The target is the phosphoenolpyruvate synthase regulatory protein from Lactococcus.

Target sequence (residues carry no prefix): MIISVFSYLRSASHQRTLNQTYFNRVAAIEFAVRYDDGKDPRGFKDADLVLLGISRTSKTPLSMYLANHNLKVANLPLLPEIPVPKEIYDVPKNKLIGLTTTISKLTDIRNNRLQALGLPEGSNYASIARIQGEINYANTIFEVLECPVINVDNRSIEEIAMLIQKKIRSSSSASFFSIPDIQMEVCLIT

Starting antibody Fv (heavy chain H: and light chain L:, each numbered sequentially): VH: EVQLQQSGPGLVKPSQTLSLTCAISGDSISNSLANWNWIRQSPSRGLEWLGRTFALYPRYNDYAVSVKSRITINPDTSKNQFSLQLNSVTPEDTAVYYCARGNMEIIGGFRVVGMDVWGQGTMVTVSS VL: QAVVTQPASVSGSPGQSITISCTGTSSDIGYGNSVSWYQQHPGKAPKLIIYEVSLRPSGISYRFSGSKSGNTASLTISGLQAEDEANYYCSSRRGRYSFGGGTKVTVL

Predicted structure:
Amino acid sequence: MIISVFSYLRSASHQRTLNQTYFNRVAAIEFAVRYDDGKDPRGFKDADLVLLGISRTSKTPLSMYLANHNLKVANLPLLPEIPVPKEIYDVPKNKLIGLTTTISKLTDIRNNRLQALGLPEGSNYASIARIQGEINYANTIFEVLECPVINVDNRSIEEIAMLIQKKIRSSSSASFFSIPDIQMEVCLIT
Amino acid sequence: EVQLQQSGPGLVKPSQTLSLTCAISGDSISNSLANWNWIRQSPSRGLEWLGRTFALYPRYNDYAVSVKSRITINPDTSKNQFSLQLNSVTPEDTAVYYCARGNMEIIGGFRVVGMDVWGQGTMVTVSS
Amino acid sequence: QAVVTQPASVSGSPGQSITISCTGTSSDIGYGNSVSWYQQHPGKAPKLIIYEVSLRPSGISYRFSGSKSGNTASLTISGLQAEDEANYYCSSRRGRYSFGGGTKVTVL
């Protein structure tokens, strides 16, 4: 019986590949955690992708999902009181993604919760006005930066990630930036 | 129906300030899915974008490099209009001037933008 | 400075299809930049007919279609009609708006 040297070499190479993929994923997750809150804009230059949006746009779950696919993702939360940091203007447009939502979606959810609690629909007017102001500011910033914008309403994190991958592929002719291993066996792409 | 109505003088002397106004009906200047633009057109230069304003956040106004030192675009939210001021004009500034709405929509999960509504145009001649 | 280039003129017979090119660099056309097309009849303001490369605003005939390949965007007018005789401008949104020099379409 001949013991195959190729079987041994395949096994060792496979384990090194798995270890490297694991370490790359850990590094991407650590990056996403470090640069989640936008307080350190120096991370934008090292990011594979920068996500921008108001707090109600699923930036953090999305950045963690993408980091598990070996992407270094930084987040920039948008608040009307805080000018965008100058470092964002140096990020290539094909690495920027804006995330948006509609005020009508948020208003319907709040009104349904208020009705379930027996509260008047107008009791959250100041909060609704604040959210509209945040959305208005984010829309202006997206226009200033000329970045692609994805609406997150009624989409899973996986669906949003697939939309990002499609947009990045269409904006890059040289595989300058790619989203590795976001292929889903359950999601058929046509 | 959204309409843009321009007004302002058609003759300006060299070295003076060109001043035009664009009144908006059927939309609000504070529409956060819109930005408000000035464009000019001459036989020698074709269509030339001059600048834009974001009425709620005018610190982000943006101007073409060719006119940046001489141009101001001012929103007036109380009158639902925006203006163009171009200082120190020369005969090279003779053109038809247009205002236009740049509109942002979310279609298929992506933002789309185009200048979808234009004013009627104002012929401005710079001559002694 | 505008870096997108259009042919000066294109002509066709009624019922034919014509195509107008708009060529730039990868940074003007290729890397996800928005491309729009405007139609302008003499004495009139420009009219948006295509935005985001291939989308038609409400009220624009399906005879107008847009596409992009590499660094070239294209406007195709199928079923050419006399009313299509006009100037056509592409624009690229790369930092600031940039317009092509325009293409005069003549219907023979």
């Amino acid at each position: 019986m001949i013991i195959s040297v190729f079987s041994y070499l395949r096994s060792a190479s496979h384990q090194r590949t798995l270890n490297q993929t694991y370490f790359n994923r850990v590094a991407a997750i650590e990056f996403a955690v470090r640069y989640d809150d936008g307080k350190d804009p120096r991370g934008f230059k090292d990011a594979d992708l920068v996500l921008l949006g108001i707090s109600r746009t699923s930036k953090t779950p999305l950045s963690m999902y993408l980091a598990n696919h070996n992407l270094k993702v930084a987040n920039l939360p948008l608040l009307p009181e805080i000018p965008v940091p100058k470092e964002i203007y140096d990020v290539p447009k094909n690495k920027l993604i804006g995330l948006t939502t509609t005020i009508s979606k948020l208003t319907d959810i709040r009104n349904n919760r208020l009705q379930a609690l027996g509260l008047p629909e107008g009791s959250n007017y100041a909060s609704i006005a604040r959210i509209q102001g945040e959305i208005n500011y984010a829309n202006t910033i997206f226009e200033v930066l000329e970045c692609p914008v994805i609406n997150v309403d009624n989409r899973s994190i996986e669906e949003i990630a697939m939309l990002i991958q499609k947009k990045i592929r269409s904006s890059s002719s040289a595989s300058f930036f790619s989203i590795p291993d976001i292929q889903m066996e359950v999601c058929l792409i046509t | 129906e959204v309409q843009l109505q321009q007004s302002g003088p058609g003759l300006v002397k060299p070295s003076q300030t060109l001043s035009l106004t664009c009144a908006i009906s059927g939309d609000s200047i504070s529409n956060s899915l819109a930005n408000w633009n000035w464009i000019r057109q001459s036989p020698s230069r074709g269509l030339e974008w001059l600048g834009r304003t974001f009425a709620l956040y005018p610190r982000y106004n943006d101007y073409a490099v060719s006119v940046k030192s001489r141009i101001t675009i001012n929103p007036d939210t109380s009158k639902n209009q925006f203006s163009l001021q171009l200082n120190s004009v020369t005969p090279e500034d003779t053109a038809v001037y247009y205002c236009a709405r740049g509109n942002m929509e979310i279609i298929g999960g992506f933002r789309v933008v185009g200048m979808d509504v234009w004013g009627q145009g104002t012929m401005v001649t710079v001559s002694s | 400075q505008a870096v997108v280039t259009q042919p000066a003129s294109v002509s066709g017979s009624p019922g034919q299809s014509i195509t107008i090119s708009c060529t730039g660099t990868s940074s003007d056309i290729g890397y996800g930049n928005s491309v729009s097309w405007y139609q302008q009849h003499p004495g009139k303001a420009p009219k948006l007919i295509i935005y985001e490369v291939s989308l038609r605003p409400s009220g624009i005939s399906y005879r107008f279609s847009g596409s992009k390949s590499g660094n070239t965007a294209s406007l195709t007018i199928s079923g050419l009609q006399a009313e299509d005789e006009a100037n056509y401008y592409c624009s690229s949104r790369r930092g600031r708006y940039s317009f092509g020099g325009g293409t005069k379409v003549t219907v023979l």

Nothing here comes from an experiment; every structure and every effect on binding is a model's prediction.

## Variant 1

Q: Is the H:Tyr60→Phe variant expected to bind the target worse?

A: Yes, worse. In CDR-H2, H:Tyr60 hydrogen-bonds to target Tyr137 and rests against Tyr137, Ile141 and Val144 along a helix. Phenylalanine keeps the ring but cannot be placed reliably, suggesting that the hydroxyl helps position it.

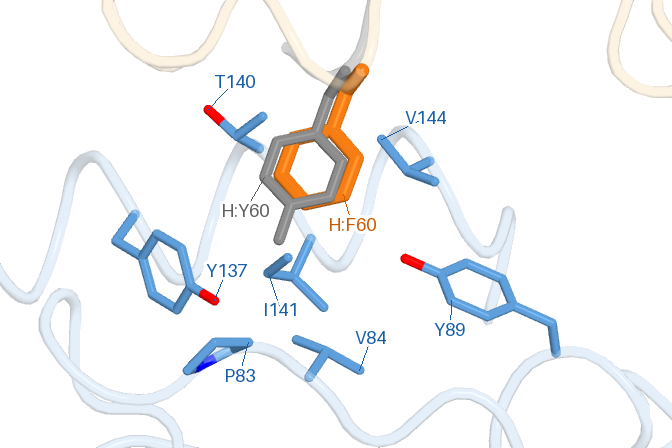
H:Tyr60→Phe, with the old side chain gray, the new one orange, and target residues including Tyr137, Ile141 and Val144 blue. Here and below, any dashes link polar atoms that lie close in one sampled model; only those that persist from model to model count as bonds in the text.

## Variant 2

Q: After H:Leu56→Phe + H:Tyr60→Phe, is this a worse binder than the running best?

A: Yes, it is predicted to bind far worse. The hydroxyl goes again, and H:Leu56, which lies against target Asn136, becomes bulkier. No dependable pose emerges, but the drop exceeds that of H:Tyr60→Phe alone, so the second ring probably adds harm.

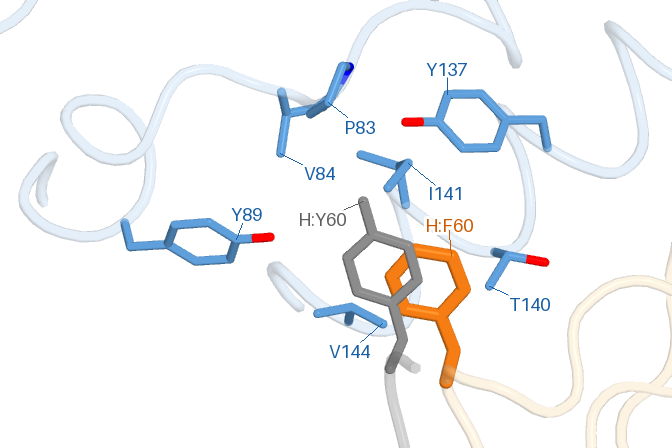
H:Tyr60→Phe beside target Tyr137, Thr140, Ile141 and Val144.

## Variant 3

Q: Could you say whether the binder attaches better after H:Ser32→Leu + L:Gly95→Tyr?

A: No, it is modelled to attach far less well. H:Ser32 in CDR-H1 hydrogen-bonds to target Asn136 and Asn139, which a leucine side chain cannot do. L:Gly95 in CDR-L3 bonds to Glu146 through its backbone, which tyrosine might distort. With the new pose uncertain, either could be responsible.

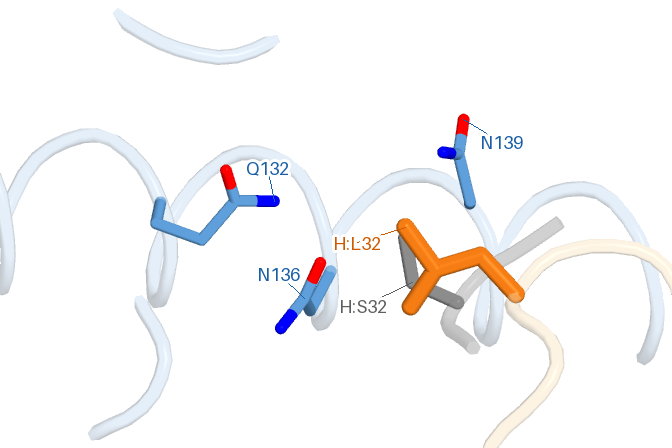
H:Ser32→Leu near target Gln132, Asn136 and Asn139.

## Variant 4

Q: What's the likely effect of H:Leu33→Phe + H:Gly108→Arg + H:Gly109→Leu?

A: A large predicted loss in binding. H:Leu33 leans on target Asn139, while in CDR-H3, H:Gly108 grazes Arg155 and H:Gly109 grazes Val149 and Ile150. All three grow, so crowding or repulsion from Arg155 is plausible, though there is no reliable pose to check.

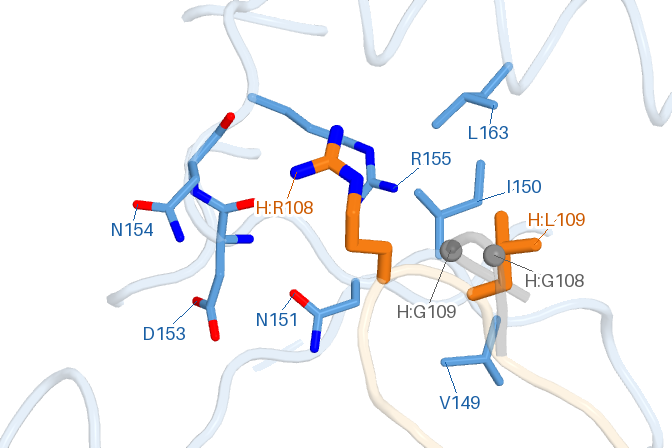
H:Gly108→Arg + H:Gly109→Leu, overlaid on the earlier pose, near target Val149, Ile150 and Arg155.

## Variant 5

Q: Is the H:Asn35→Tyr + H:Phe54→Val + H:Tyr60→Glu variant expected to bind worse?

A: Yes, far worse. H:Asn35 hydrogen-bonds to target Glu143, H:Phe54 covers Thr140, Glu143 and Val144, and H:Tyr60 covers the neighbouring patch. The variant has no trustworthy pose. Removing two rings and bringing a charge toward Ile141 and Val144 may undo the hydrophobic packing.

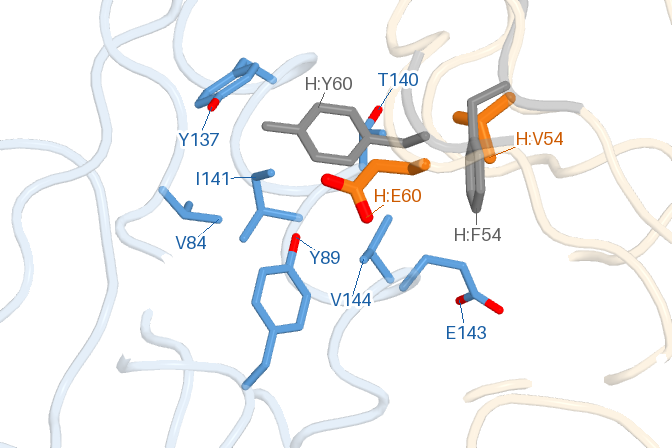
H:Tyr60→Glu + H:Phe54→Val, overlaid on the earlier pose, against target Tyr137, Ile141, Glu143 and Val144.

## Variant 6

Q: After H:Gly108→Asp, is this a worse binder than the running best?

A: No, it is predicted to bind better, and becomes the running best. The aspartate only trades a faint contact with target Arg155 for one with Val149. The pose shifts, however, and H:Tyr57 gains packing against Asn136 and a hydrogen bond to the Gly133 backbone, so the benefit may be indirect.

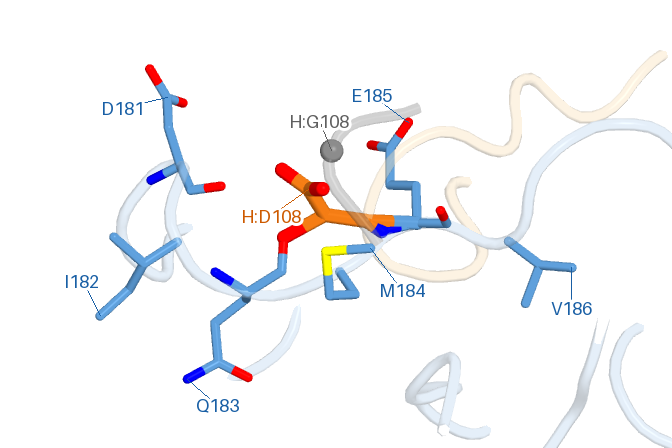
H:Gly108→Asp with target residues Asp181 through Val186.

## Variant 7

Q: Could you say whether the binder attaches better after L:Gly32→Ser?

A: No, it is modelled to attach about as before, and the substitution is dropped. This CDR-L1 glycine brushes target Lys93, whereas serine finds no lasting partner. As the pose moves, L:Arg94 meets Lys93 while H:Ser32 and H:Leu33 lose their contacts with Asn139, perhaps an even exchange.

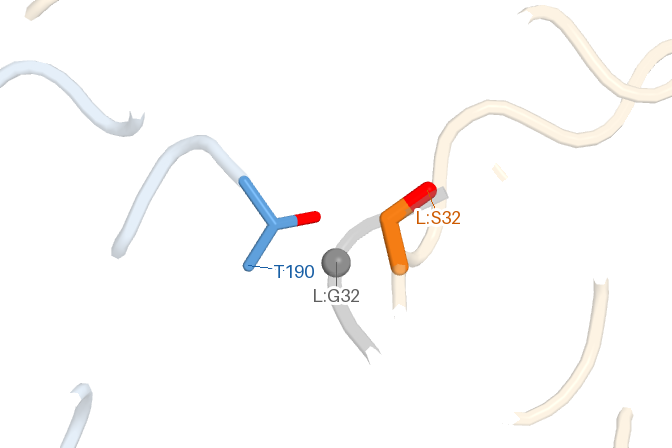
L:Gly32→Ser, with the old binder overlaid on the new pose, near target Thr190.

## Variant 8

Q: What's the likely effect of H:Gly114→Arg + L:Arg96→Lys?

A: No real change is predicted, so the running best stands. Neither CDR3 position holds a steady target contact before or after. In a shifted pose, H:Arg111 gains bonds to Glu143 and the Glu146 backbone, and H:Met104 meets Asn139, but H:Phe110 leaves Val149.

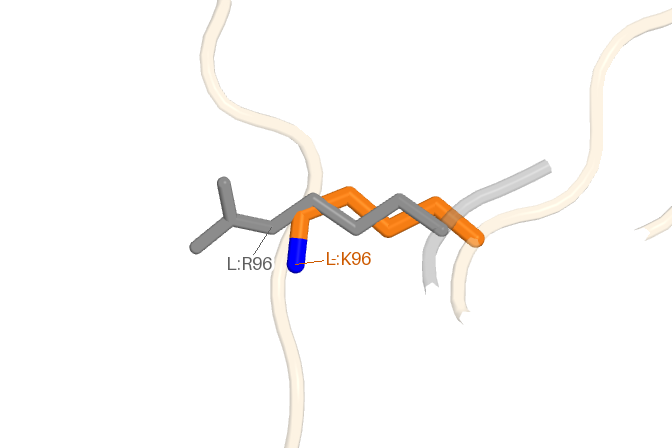
L:Arg96→Lys, with no target residue close enough to draw.

## Variant 9

Q: Is the H:Gly109→Met variant expected to bind worse?

A: Yes, worse. Glycine lightly touches target Val149; methionine makes no stable contact, and the pose moves. The contacts explain little, though CDR-H3 may need glycine's small size or flexibility here.

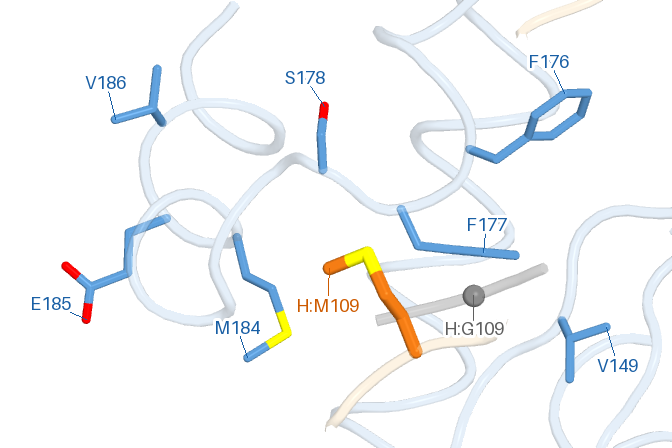
H:Gly109→Met near target Val149, Phe176 and Met184.

## Variant 10

Q: After H:Tyr57→Pro + H:Ile107→Pro + L:Arg93→Phe, is this a worse binder than the running best?

A: Yes, it is predicted to bind far worse, with no dependable pose. H:Tyr57 offers hydrogen bonding and a ring against target Asn136, Tyr137 and Thr140, while L:Arg93 forms salt bridges with Glu143 and Glu146. Both ring and charge go. H:Ile107 has no steady contact, but proline could reshape its loop.

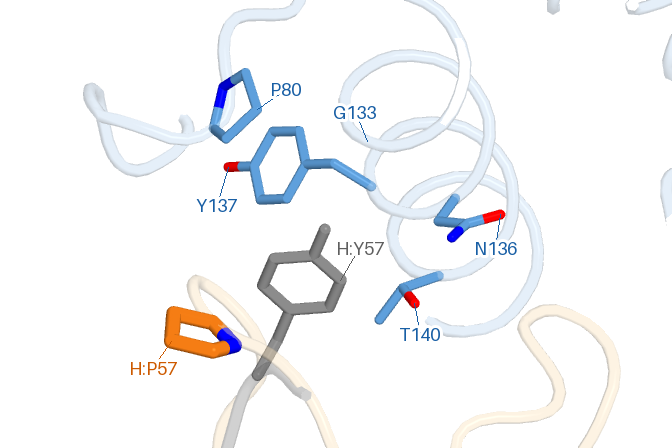
H:Tyr57→Pro, overlaid on the earlier pose, near target Gly133, Asn136, Tyr137 and Thr140.

## Variant 11

Q: Could you say whether the binder attaches better after H:Ser32→Tyr + L:Arg93→Ser + L:Arg94→Lys?

A: No, it is modelled to attach far less well, and its placement is uncertain. Tyrosine may be too large where H:Ser32 bonds to target Asn136 and Asn139, and serine cannot replace L:Arg93's salt bridges. L:Arg94 only skims Glu146, and lysine keeps its charge, but the three effects cannot be separated.

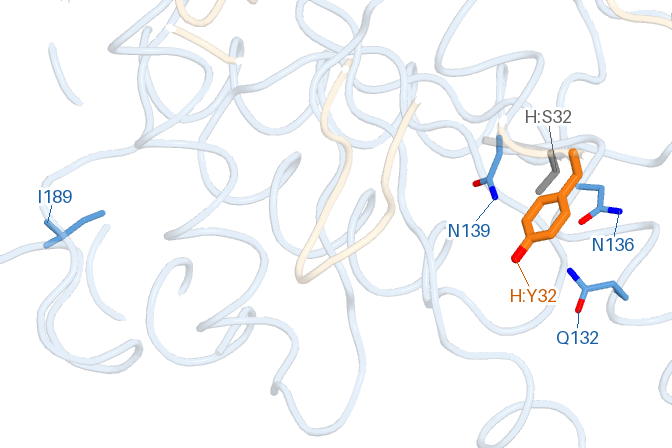
H:Ser32→Tyr near target Gln132, Asn136 and Asn139.

## Variant 12

Q: What's the likely effect of H:Gly102→Ala + L:Gly32→Tyr + L:Arg96→Lys?

A: A predicted gain in binding, and all three carry forward. Where glycine merely brushes target Lys93, L:Tyr32 lies against Glu146 and hydrogen-bonds to its backbone. The L:Lys96 backbone also gains a bond to Glu146, while H:Ala102, like the glycine, has no steady contact.

The pose shifts, bringing L:Tyr31 to Pro148 and Lys167 at the cost of CDR-H1 contacts with Asn139 and Glu143. Tyrosine's reach may explain why this variant gains where L:Gly32→Ser does not, but it is never tested alone.

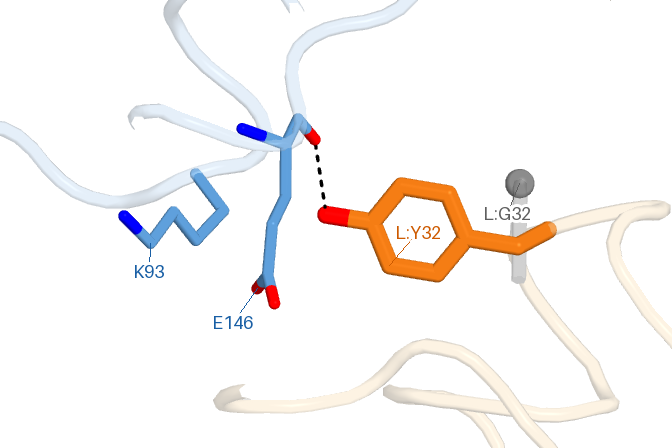
L:Gly32→Tyr, with the old binder overlaid on the new pose, beside target Lys93 and Glu146.

## Variant 13

Q: Is the H:Asn35→Thr variant expected to bind worse?

A: Yes, worse. H:Asn35 now only just reaches target Glu143, and threonine loses even that. So faint a contact hardly explains the loss; the branched side chain may also disturb its neighbours.

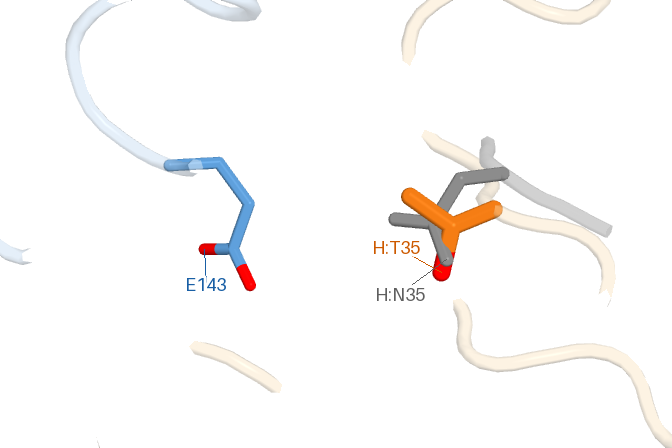
H:Asn35→Thr near target Glu143.

## Variant 14

Q: After H:Asn103→Ser, is this a worse binder than the running best?

A: No, it is predicted to bind about the same, and asparagine stays. Neither small polar residue engages the target steadily from this CDR-H3 position, which probably explains the tolerance.

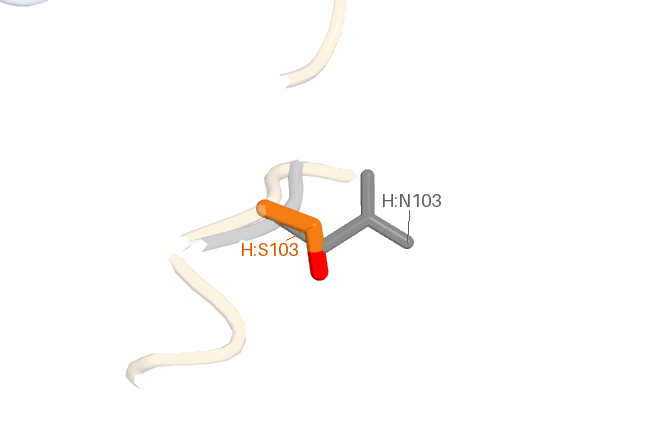
H:Asn103→Ser, with no target residue near enough to show.

## Variant 15

Q: Could you say whether the binder attaches better after H:Arg52→Gln + H:Ile106→Tyr + L:Gly95→Lys?

A: No, it is modelled to attach far less well. Glutamine loses the salt bridge from H:Arg52, in CDR-H2, to target Glu143. H:Tyr106 reaches Thr100 and Val149 where isoleucine grazes Asn139, and L:Lys95 keeps the backbone bond to Glu146.

The shifted pose gains some contacts elsewhere but separates H:Tyr60 from Val84 and H:Phe110 from Phe142. The new packing apparently cannot offset the losses.

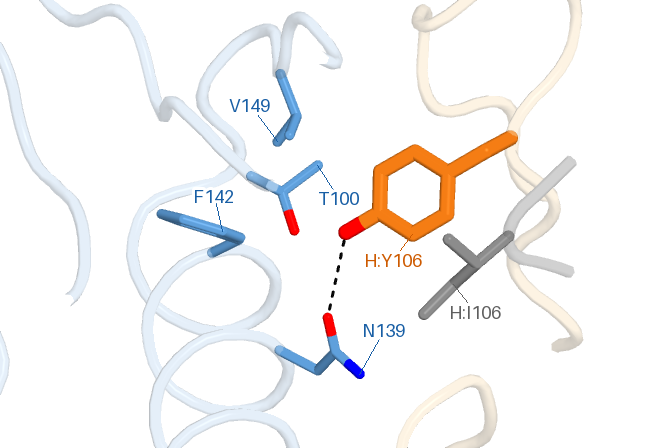
H:Ile106→Tyr among target Thr100, Asn139, Phe142 and Val149.

## Variant 16

Q: What's the likely effect of H:Ser32→Gly + H:Arg52→Gly + L:Arg94→Trp?

A: A large predicted loss in binding. The glycines give up H:Ser32's hydrogen bond to target Asn136 and H:Arg52's salt bridge to Glu143. L:Trp94, like the arginine, makes only glancing contact. This is a second steep drop without H:Arg52, which suggests that it matters, though neither variant isolates it.

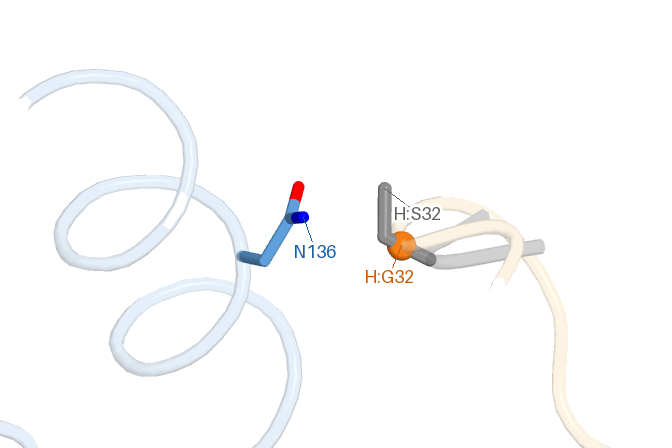
H:Ser32→Gly beside target Asn136.

## Variant 17

Q: Is the H:Met104→Phe + H:Gly114→Arg variant expected to bind worse?

A: No, better, and both substitutions are kept. In CDR-H3, H:Met104 rests on target Glu143, whereas the broad phenylalanine ring covers Asn139 too. H:Arg114, like glycine, makes no steady contact, so the ring is the likelier contributor, though that is unproven.

Elsewhere, H:Ser32 trades its Asn136 hydrogen bond for one to Asn139, H:Tyr57 trades Thr140 for Pro80 and Asn136, and H:Tyr60 loses its bond to Val84.

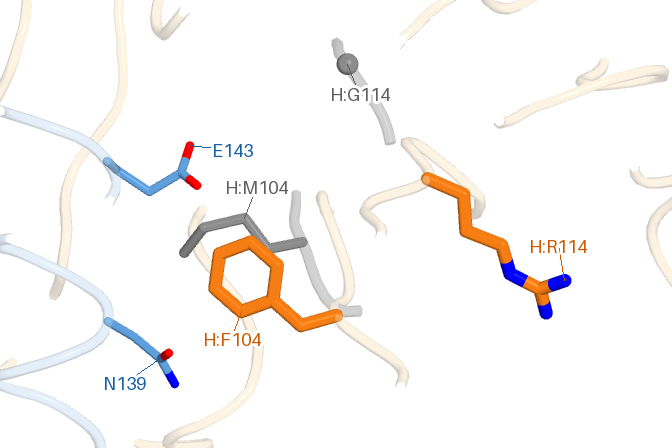
H:Met104→Phe + H:Gly114→Arg, with target Asn139 and Glu143.

## What the target wants

Variant 17 is the overall best, predicted to bind far better than the start, with a confidently modelled interface. It carries H:Gly102→Ala + H:Met104→Phe + H:Gly108→Asp + H:Gly114→Arg + L:Gly32→Tyr + L:Arg96→Lys.

Final sequence: VH: EVQLQQSGPGLVKPSQTLSLTCAISGDSISNSLANWNWIRQSPSRGLEWLGRTFALYPRYNDYAVSVKSRITINPDTSKNQFSLQLNSVTPEDTAVYYCARANFEIIDGFRVVRMDVWGQGTMVTVSS VL: QAVVTQPASVSGSPGQSITISCTGTSSDIGYYNSVSWYQQHPGKAPKLIIYEVSLRPSGISYRFSGSKSGNTASLTISGLQAEDEANYYCSSRRGKYSFGGGTKVTVL

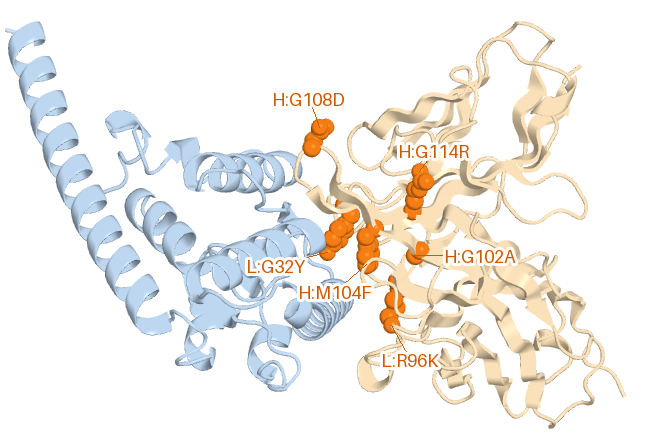
The whole final complex, with the target pale blue, the binder pale orange, and side chains that differ from the start as orange spheres.

The predictions favor aromatic side chains along the target helix from Asn136 to Val144: H:Phe54, H:Tyr57, H:Phe104 and H:Tyr60, the last with its hydroxyl intact. Small, polar H:Ser32 suits Asn136 and Asn139.

They also favor positive charge around the target's acidic pair. H:Arg52, H:Arg111 and L:Arg93 form salt bridges with Glu143, and L:Arg94 with Glu146, where L:Tyr32 adds packing and a hydrogen bond. Beyond these, H:Gly109 and H:Arg111 bond backbone to backbone with Asn151 and Val149 on a target strand, while the rings of H:Phe110 and L:Tyr31 reach Lys167.

Single substitutions argue against H:Tyr60→Phe, H:Gly109→Met and H:Asn35→Thr. Combined substitutions argue, less directly, against enlarging H:Ser32, removing the CDR-H2 rings, or neutralizing H:Arg52 or L:Arg93.